The target was the archaeal small ribosomal subunit protein eS17.

Target sequence: MGRIRQGHVKRAARMLLETYPDKFSTDYEQNQHVLDELAIIESKPLKNRIAGYIVTLLKQKTKEV

Starting antibody Fv, with heavy (HC) and light (LC) chains each numbered sequentially: VH: QVQLVESGGGVVQPGRSLRLSCAASGFTFSDYIMHWVRQAPGKGLEWVAVISRDGKKKYSVDSVKGRFTISRDNSKNTLFLQMNSLRAEDTAVYYCAKTLFIDGGSYALDVWGQGTTVTVSS VL: QSVLTQPPSVSAAPGQKVTISCSGSSSILEDLYFSWYQQLPGTAPKLLIYDDDERPSGIPDRFSGSKSGTSTTLGITGLQTGDEADYYCGTYSIVGNKGVFGGGTKLTVL

Backbone model:
């Protein structure tokens, strides 16, 4: 198992959300399926952390308005 | 000893095909994402293609899309690059490389083969 | 096509320090991890630095990496004649599923 870094998770989540803003939502499980279609992410813990951070970013955007 | 050995290069005319092989040993091949990288004579490195551990997801650089196909046979510890409709600009040394970590999240290619030379000329 | 710009060449005397830059104009590069590779004449590339500033086992600490914004830097101290090589930065984006390398920098040790 490769190493999982918070900086890596955060960088991937920001990039994916910026590139595909209409494909992600606050639905964590759906975001996992979307990631399976968009990228090679073989580590399930890494994928899950990215999907979770995308939810966090989307909730933060809602509150900033 | 972790090792990658490419083969199948040669001299061919434009429009022809070649199939490159990369034999892996000394590590659990099926655990790792694999890449092809090429280097034209006197030029820098150019990423060519990537394949997931199970071989189901494959991506390549736009200039070879539709012509080159990466594949793997995990039972034989072998990576492949099928190169169709070859062009002069495909002339290069072709390297296979493995990722440092099995998860593929970090772009780090820690083991490279020695390369196999493809020359496309009339 | 993302372009990573490296100086074509750098030189310094044995024992000195050198830095090699790698930069691009796209803001996406701020969010990517970079690696550095050494290619000695007639050989395959060898990984020197991954994840911007980490060294794999066996790479001496006189090789270092750093990143600021869209720019990354390889540092080499205590230069040796055996360090004469081409050096490449590289990155991979899971967005778009593509890798990219810089154009390479030739290091001459005078």
């Amino acid at each position: 198992m490769g190493r999982i870094r918070q900086g890596h998770v955060k960088r991937a989540a920001r990039m994916l959300l910026e590139t595909y803003p209409d494909k992600f939502s606050t639905d964590y499980e759906q975001n996992q399926h979307v990631l399976d279609e968009l990228a090679i992410i073989e580590s399930k813990p890494l994928k899950n952390r990215i999907a979770g951070y995308i939810v966090t970013l989307l909730k933060q955007k809602t509150k900033e308005v | 000893q972790v090792q990658l050995v490419e083969s199948g290069g040669g001299v061919v005319q434009p429009g022809r095909s070649l199939r490159l092989s990369c034999a892996a040993s000394g590590f659990t091949f099926s655990d790792y994402i694999m890449h092809w990288v090429r280097q034209a004579p006197g030029k820098g490195l150019e990423w060519v293609a990537v394949i997931s551990r199970d071989g189901k997801k494959k991506y390549s650089v736009d200039s070879v899309k539709g012509r080159f196909t990466i594949s793997r046979d995990n039972s034989k510890n072998t990576l492949f690059l099928q190169m169709n409709s070859l062009r002069a600009e495909d002339t290069a040394v072709y390297y296979c490389a493995k990722t440092l970590f099995i998860d593929g999240g970090s772009y780090a290619l820690d083991v490279w083969g020695q390369g196999t030379t493809v020359t496309v000329s009339s | 096509q993302s372009v990573l710009t490296q100086p074509p060449s750098v030189s310094a005397a044995p024992g000195q320090k050198v830095t090699i830059s790698c930069s691009g104009s796209s803001s996406i590069l701020e969010d990517l991890y970079f690696s550095w590779y050494q290619q000695l004449p007639g050989t395959a590339p060898k990984l020197l630095i991954y994840d911007d500033d980490e060294r794999p086992s066996g790479i001496p600490d006189r090789f270092s990496g750093s990143k600021s914004g869209t720019s990354t830097t390889l540092g080499i101290t205590g230069l040796q004649t055996g360090d004469e090589a081409d050096y490449y930065c590289g990155t991979y984006s899971i967005v778009g599923n593509k890798g990219v390398f810089g154009g390479g920098t030739k290091l001459t040790v005078l």

All structures and changes in binding described here were predicted by computation, not measured.

Trial 1 made HC K57Y in the starting design, the initial template. As a result, a great deal of predicted affinity was lost. The CDR-H2 lysine had hydrogen-bonded to the backbone of target D36 and A39 and rested against I40. The tyrosine variant could not be placed reliably, so its contacts were unknown, but a rigid ring may have been unable to reproduce the bonds of a flexible amine.

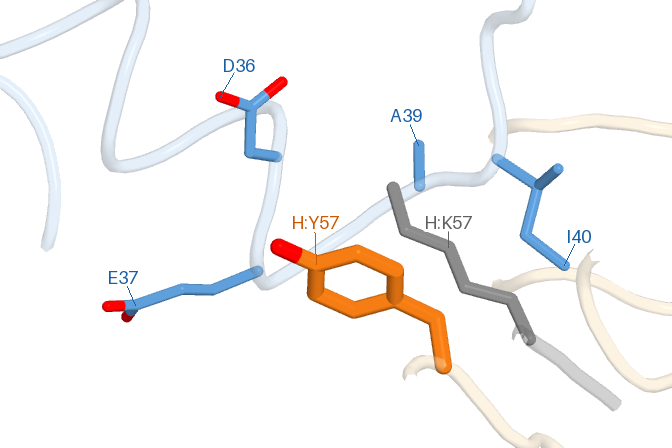
HC K57Y near target D36, E37, A39 and I40, with the old side chain in gray, the new one in orange and target residues in blue. Throughout, dashed lines are the polar contacts of just the one model drawn; the description keeps to bonds found in a majority of the models.

The bottom line on HC G105L, in trial 2, was improved predicted binding. The glycine in CDR-H3 had only grazed target H8 and L46, whereas leucine settled against both. Covering this helical surface with a nonpolar side chain probably outweighed the loss of contact between LC I94 and target I41. This variant became the template.

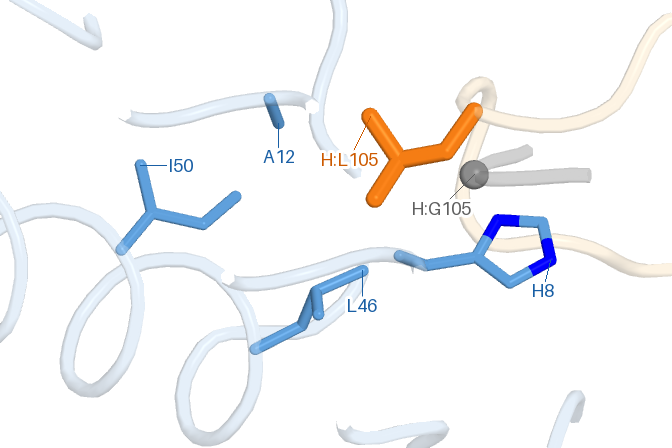
HC G105L beside target H8, A12, L46 and I50.

In trial 3, HC I33T basically left modelled binding where it was. The CDR-H1 isoleucine had lain against target I40 and E42, and threonine exchanged that packing for a hydrogen bond to E42. The polar gain apparently balanced the nonpolar loss, and the template kept isoleucine.

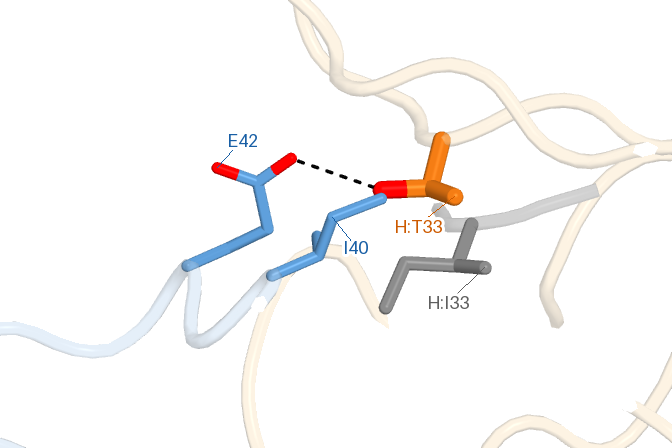
HC I33T with target I40 and E42.

Compared with the template, HC I33K in trial 4 was predicted to reduce affinity. Lysine met target I40 and E42 just as isoleucine had, so the contacts alone did not explain the decline. No salt bridge to E42 appeared, and a charge may have been costly in a place that accepted both isoleucine and neutral threonine. The mutation was dropped.

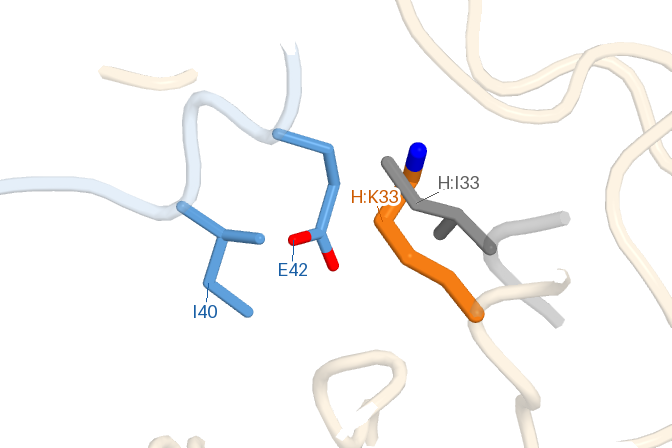
HC I33K with target I40 and E42.

As a result of HC L105D, in trial 5, computed affinity was lost. Aspartate kept leucine's contacts with target H8 and L46 and added a hydrogen bond to H8, while LC I94 moved from target L16 to I41. The new bond probably did not repay the cost of stripping water from a carboxylate beside the nonpolar L46. Leucine stayed in the template.

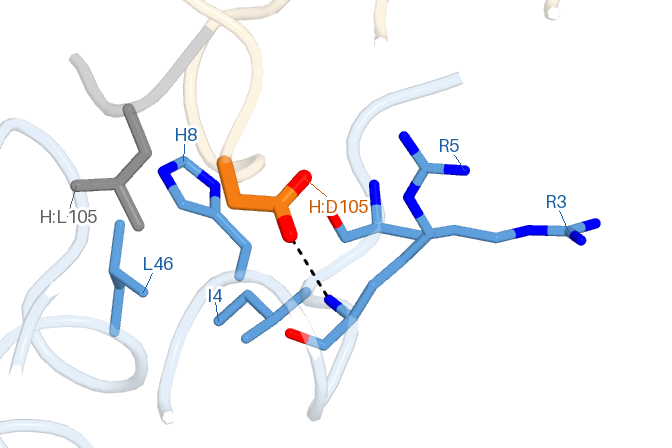
HC L105D among target R3, I4, R5, H8 and L46, with the old binder overlaid on the new pose.

Trial 6 tested HC S52R/Y59E, and the bottom line was poorer predicted binding. Both original CDR-H2 residues had leaned on target I40. Arginine still did, but glutamate hardly reached it. HC I33 and V50 also lost I40, and HC K57 lost its bond to the target A39 backbone. New CDR-L3 contacts with target A39 and I41 did not compensate. Loosening of the cluster around I40 was a plausible cause, though neither mutation could be blamed alone. Neither was kept.

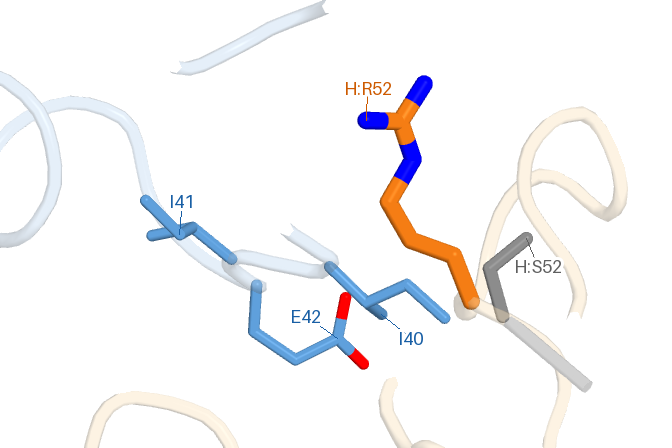
HC S52R near target I40, I41 and E42.

LC G96K, in trial 7, pushed predicted binding essentially nowhere. The CDR-L3 glycine had skimmed target Y20, and lysine found no lasting partner, which suggested that it faced solvent. Nearby, the backbone of LC V95 gained a hydrogen bond to Y20, while LC I94 lost contact with target L16. The template was unchanged.

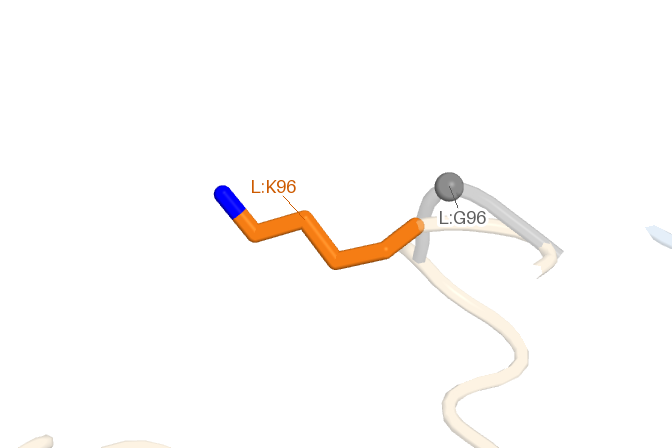
LC G96K, with no target residue near enough to be drawn.

In trial 8, HC G104A was predicted to preserve the template's affinity. The added methyl group turned a glancing approach to target I40 into proper packing. So small a gain in buried surface was apparently too little to matter, and alanine was not carried forward.

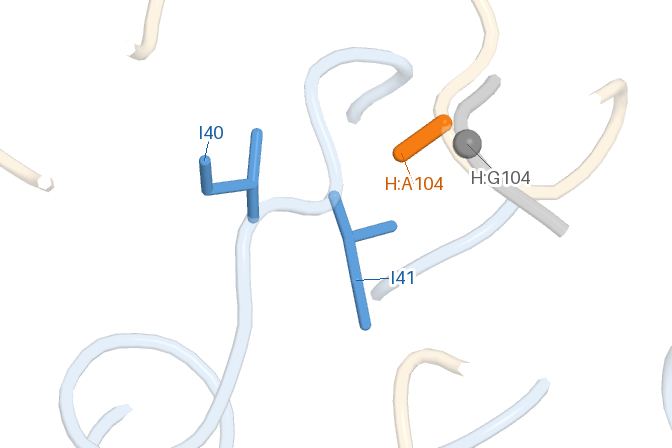
HC G104A beside target I40 and I41.

Trial 9 introduced LC Y50D/N97V, and predicted affinity fell as a result. The framework tyrosine had made no consistent contact, and aspartate only brushed target R3. In CDR-L3, asparagine had hydrogen-bonded to the backbone of target L38, which the valine side chain could not do, and valine sat loosely near L38 and I40. HC L105 gained target I50, and LC I94 lost target L16. The missing hydrogen bond was a reasonable suspect, but the mutations were not tested separately. Both were discarded.

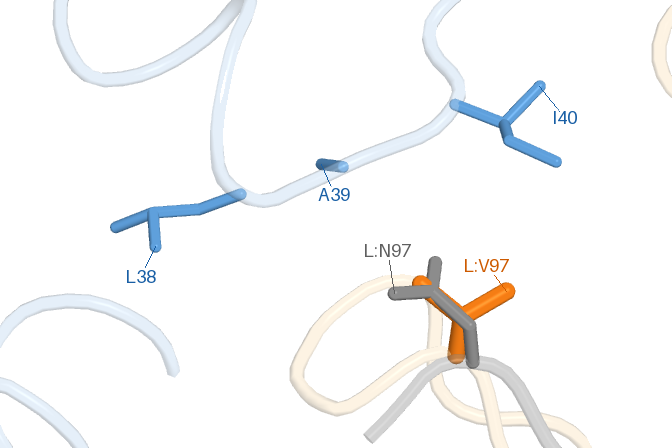
LC N97V near target L38, A39 and I40.

For HC S106T, in trial 10, the bottom line was stronger modelled binding. Serine and threonine alike made only marginal contact with target H8, so the site itself offered little explanation. Elsewhere in CDR-H3, HC D103 came to rest against target E42, and the beta-branched threonine may have acted by adjusting the loop's shape. It joined HC G105L in the template.

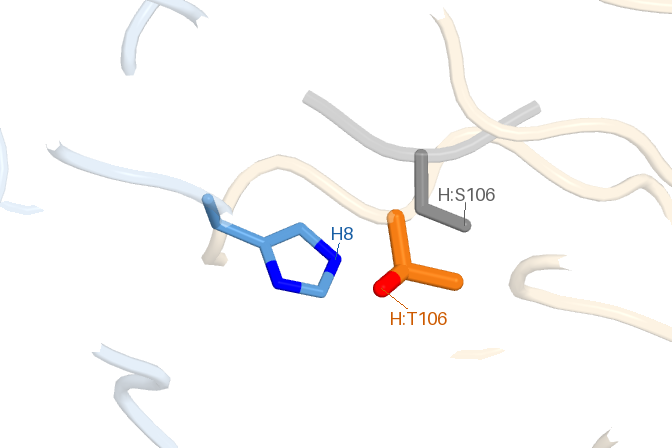
HC S106T with target H8.

In trial 11, LC I94P/V95I pushed predicted binding sharply downward. LC position 94 traded target L16 for M15, while isoleucine at LC 95 kept valine's contacts with target M15, L16 and T19 and added Y20. CDR-H3 changed too: it gained contacts with target M1 and L46, but HC D103 left E42 and S43, and HC Y107 lost a hydrogen bond to the target I40 backbone. Proline may have distorted CDR-L3, or the larger isoleucine may have crowded the helix, and the trial could not distinguish these. The template stood.

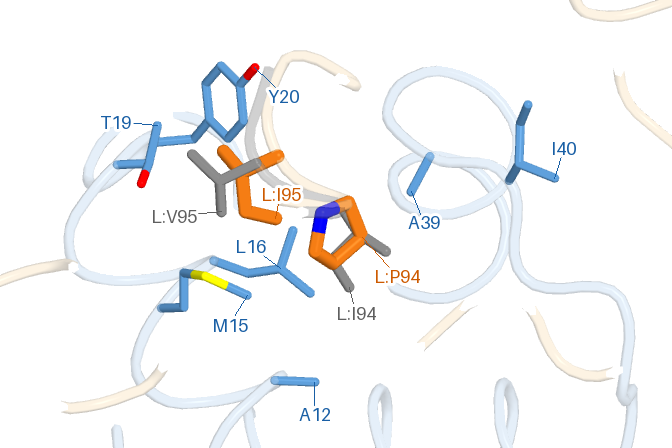
LC I94P/V95I among target A12, M15, L16, T19, Y20, A39 and I40.

Compared with the template, HC L105P/LC D31Y in trial 12 was predicted to enhance affinity. The pose shifted, and proline lay against target G2 and I4, whereas leucine had by then been touching H8 and I50. In CDR-L1, aspartate had contacted target R11 and M15 and formed a salt bridge with R14, but had also sat near the like-charged E18. Tyrosine instead lay along target G7, H8 and R11.

In the new pose, HC Y59 bonded to the target L38 backbone and touched A39, and LC S27 bonded to target R11. In exchange, HC R53 lost its bond to the target E42 backbone, HC D103 left S43, and LC L32 left M15. Aromatic packing, relief of charge repulsion and a stiffer CDR-H3 could each have contributed, so the credit belonged to the pair. Both entered the template.

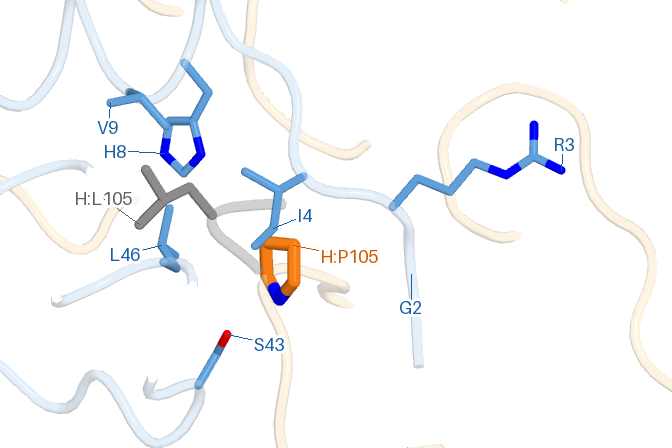
HC L105P among target G2, R3, I4, H8, V9, S43 and L46.

As a result of HC Y59R, in trial 13, computed affinity dropped steeply. Tyrosine had covered target A39 and I40 while bonding to the L38 backbone. Arginine bonded to the E37 backbone instead, without that packing, and the pose moved. HC V50 and S52 lost I40, HC D103 slid from target E42 to S43, and HC P105 picked up H8 and L46. As in the variant with glutamate here, replacing the ring with a charge seemed to unsettle the cluster around I40. Tyrosine was retained.

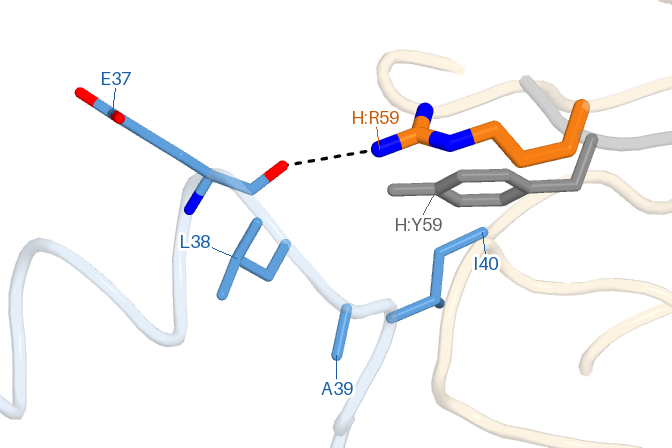
HC Y59R near target E37, L38, A39 and I40.

The bottom line on HC I102V, in trial 14, was about the same predicted binding. Both side chains scarcely reached target E42, so trimming a carbon probably removed little from the interface. HC D103 regained contact with target S43 without evident benefit, and the mutation was not adopted.

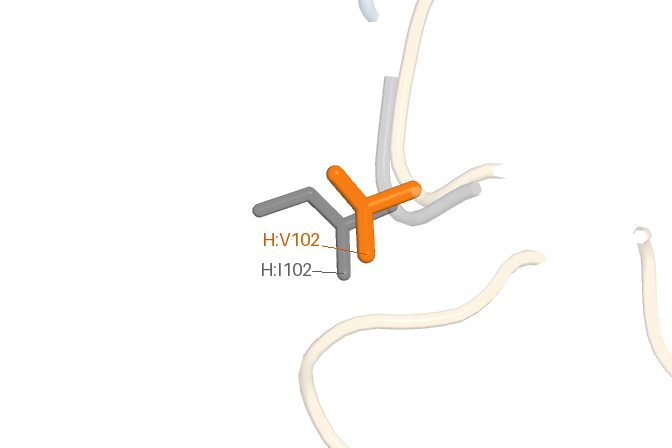
HC I102V, with no target residue within drawing range.

In trial 15, LC D51H drove expected binding far downward. The CDR-L2 aspartate had hydrogen-bonded through its backbone to target R5, whereas histidine made only faint contact there. HC Y59 lost target A39, HC P105 lost G2, and LC S27 lost its bond to R11, although new contacts formed with target G2, H8 and D36. A small acidic residue probably suited the surroundings of R5 better than a bulkier, mostly neutral ring. The template kept aspartate.

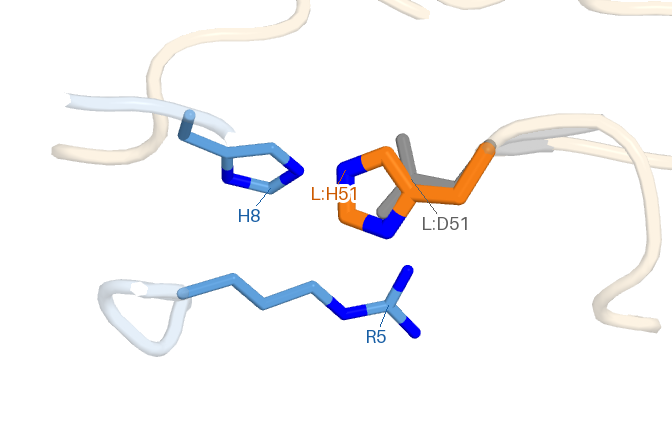
LC D51H beside target R5 and H8, with the old binder overlaid on the new pose.

The best design was the template from trial 12, which differed from the start by HC G105P/S106T and LC D31Y. It was predicted to bind far better than the starting design, with moderate confidence in the modelled interface.

Final design: VH: QVQLVESGGGVVQPGRSLRLSCAASGFTFSDYIMHWVRQAPGKGLEWVAVISRDGKKKYSVDSVKGRFTISRDNSKNTLFLQMNSLRAEDTAVYYCAKTLFIDGPTYALDVWGQGTTVTVSS VL: QSVLTQPPSVSAAPGQKVTISCSGSSSILEYLYFSWYQQLPGTAPKLLIYDDDERPSGIPDRFSGSKSGTSTTLGITGLQTGDEADYYCGTYSIVGNKGVFGGGTKLTVL

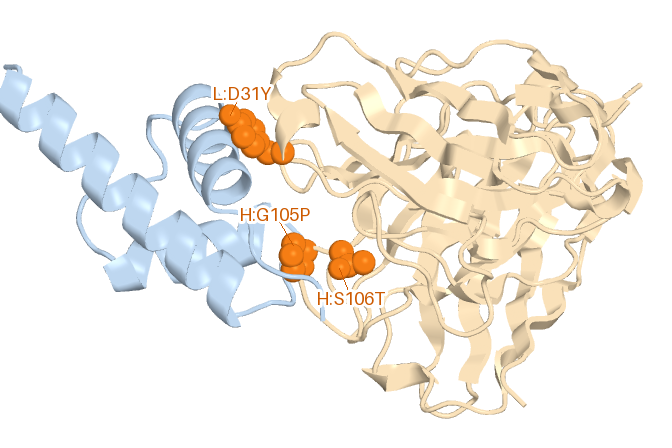
The whole final complex, with the target in pale blue, the binder in pale orange and the side chains of HC G105P/S106T and LC D31Y as orange spheres.

Overall, the predictions favored a binder that held the target's D36 to E42 stretch together with its N-terminal loop and helix. In that stretch, they favored enclosing target I40 with HC I33, V50, S52, K57 and Y59, and pairing target E42 with HC R53. The exposed target backbone suited hydrogen-bond donors: lysine at HC 57, tyrosine at HC 59 and probably asparagine at LC 97. HC 33 accepted either isoleucine or threonine.

Toward the N terminus, the predictions favored a nonpolar residue at HC 105, threonine at HC 106 and aspartate at LC 51, with LC D52 forming a salt bridge to target R5. Proline at HC 105 and tyrosine at LC 31 were supported only as a pair. LC I28, I94 and V95 supplied aliphatic cover for target A12, M15, L16 and I41.

The changes tried at LC 96, HC 102 and HC 104 made little predicted difference. The models argued against lysine at HC 33, aspartate at HC 105, a charged replacement for HC Y59, tyrosine at HC 57, histidine at LC 51, and the LC pairs I94P/V95I and Y50D/N97V.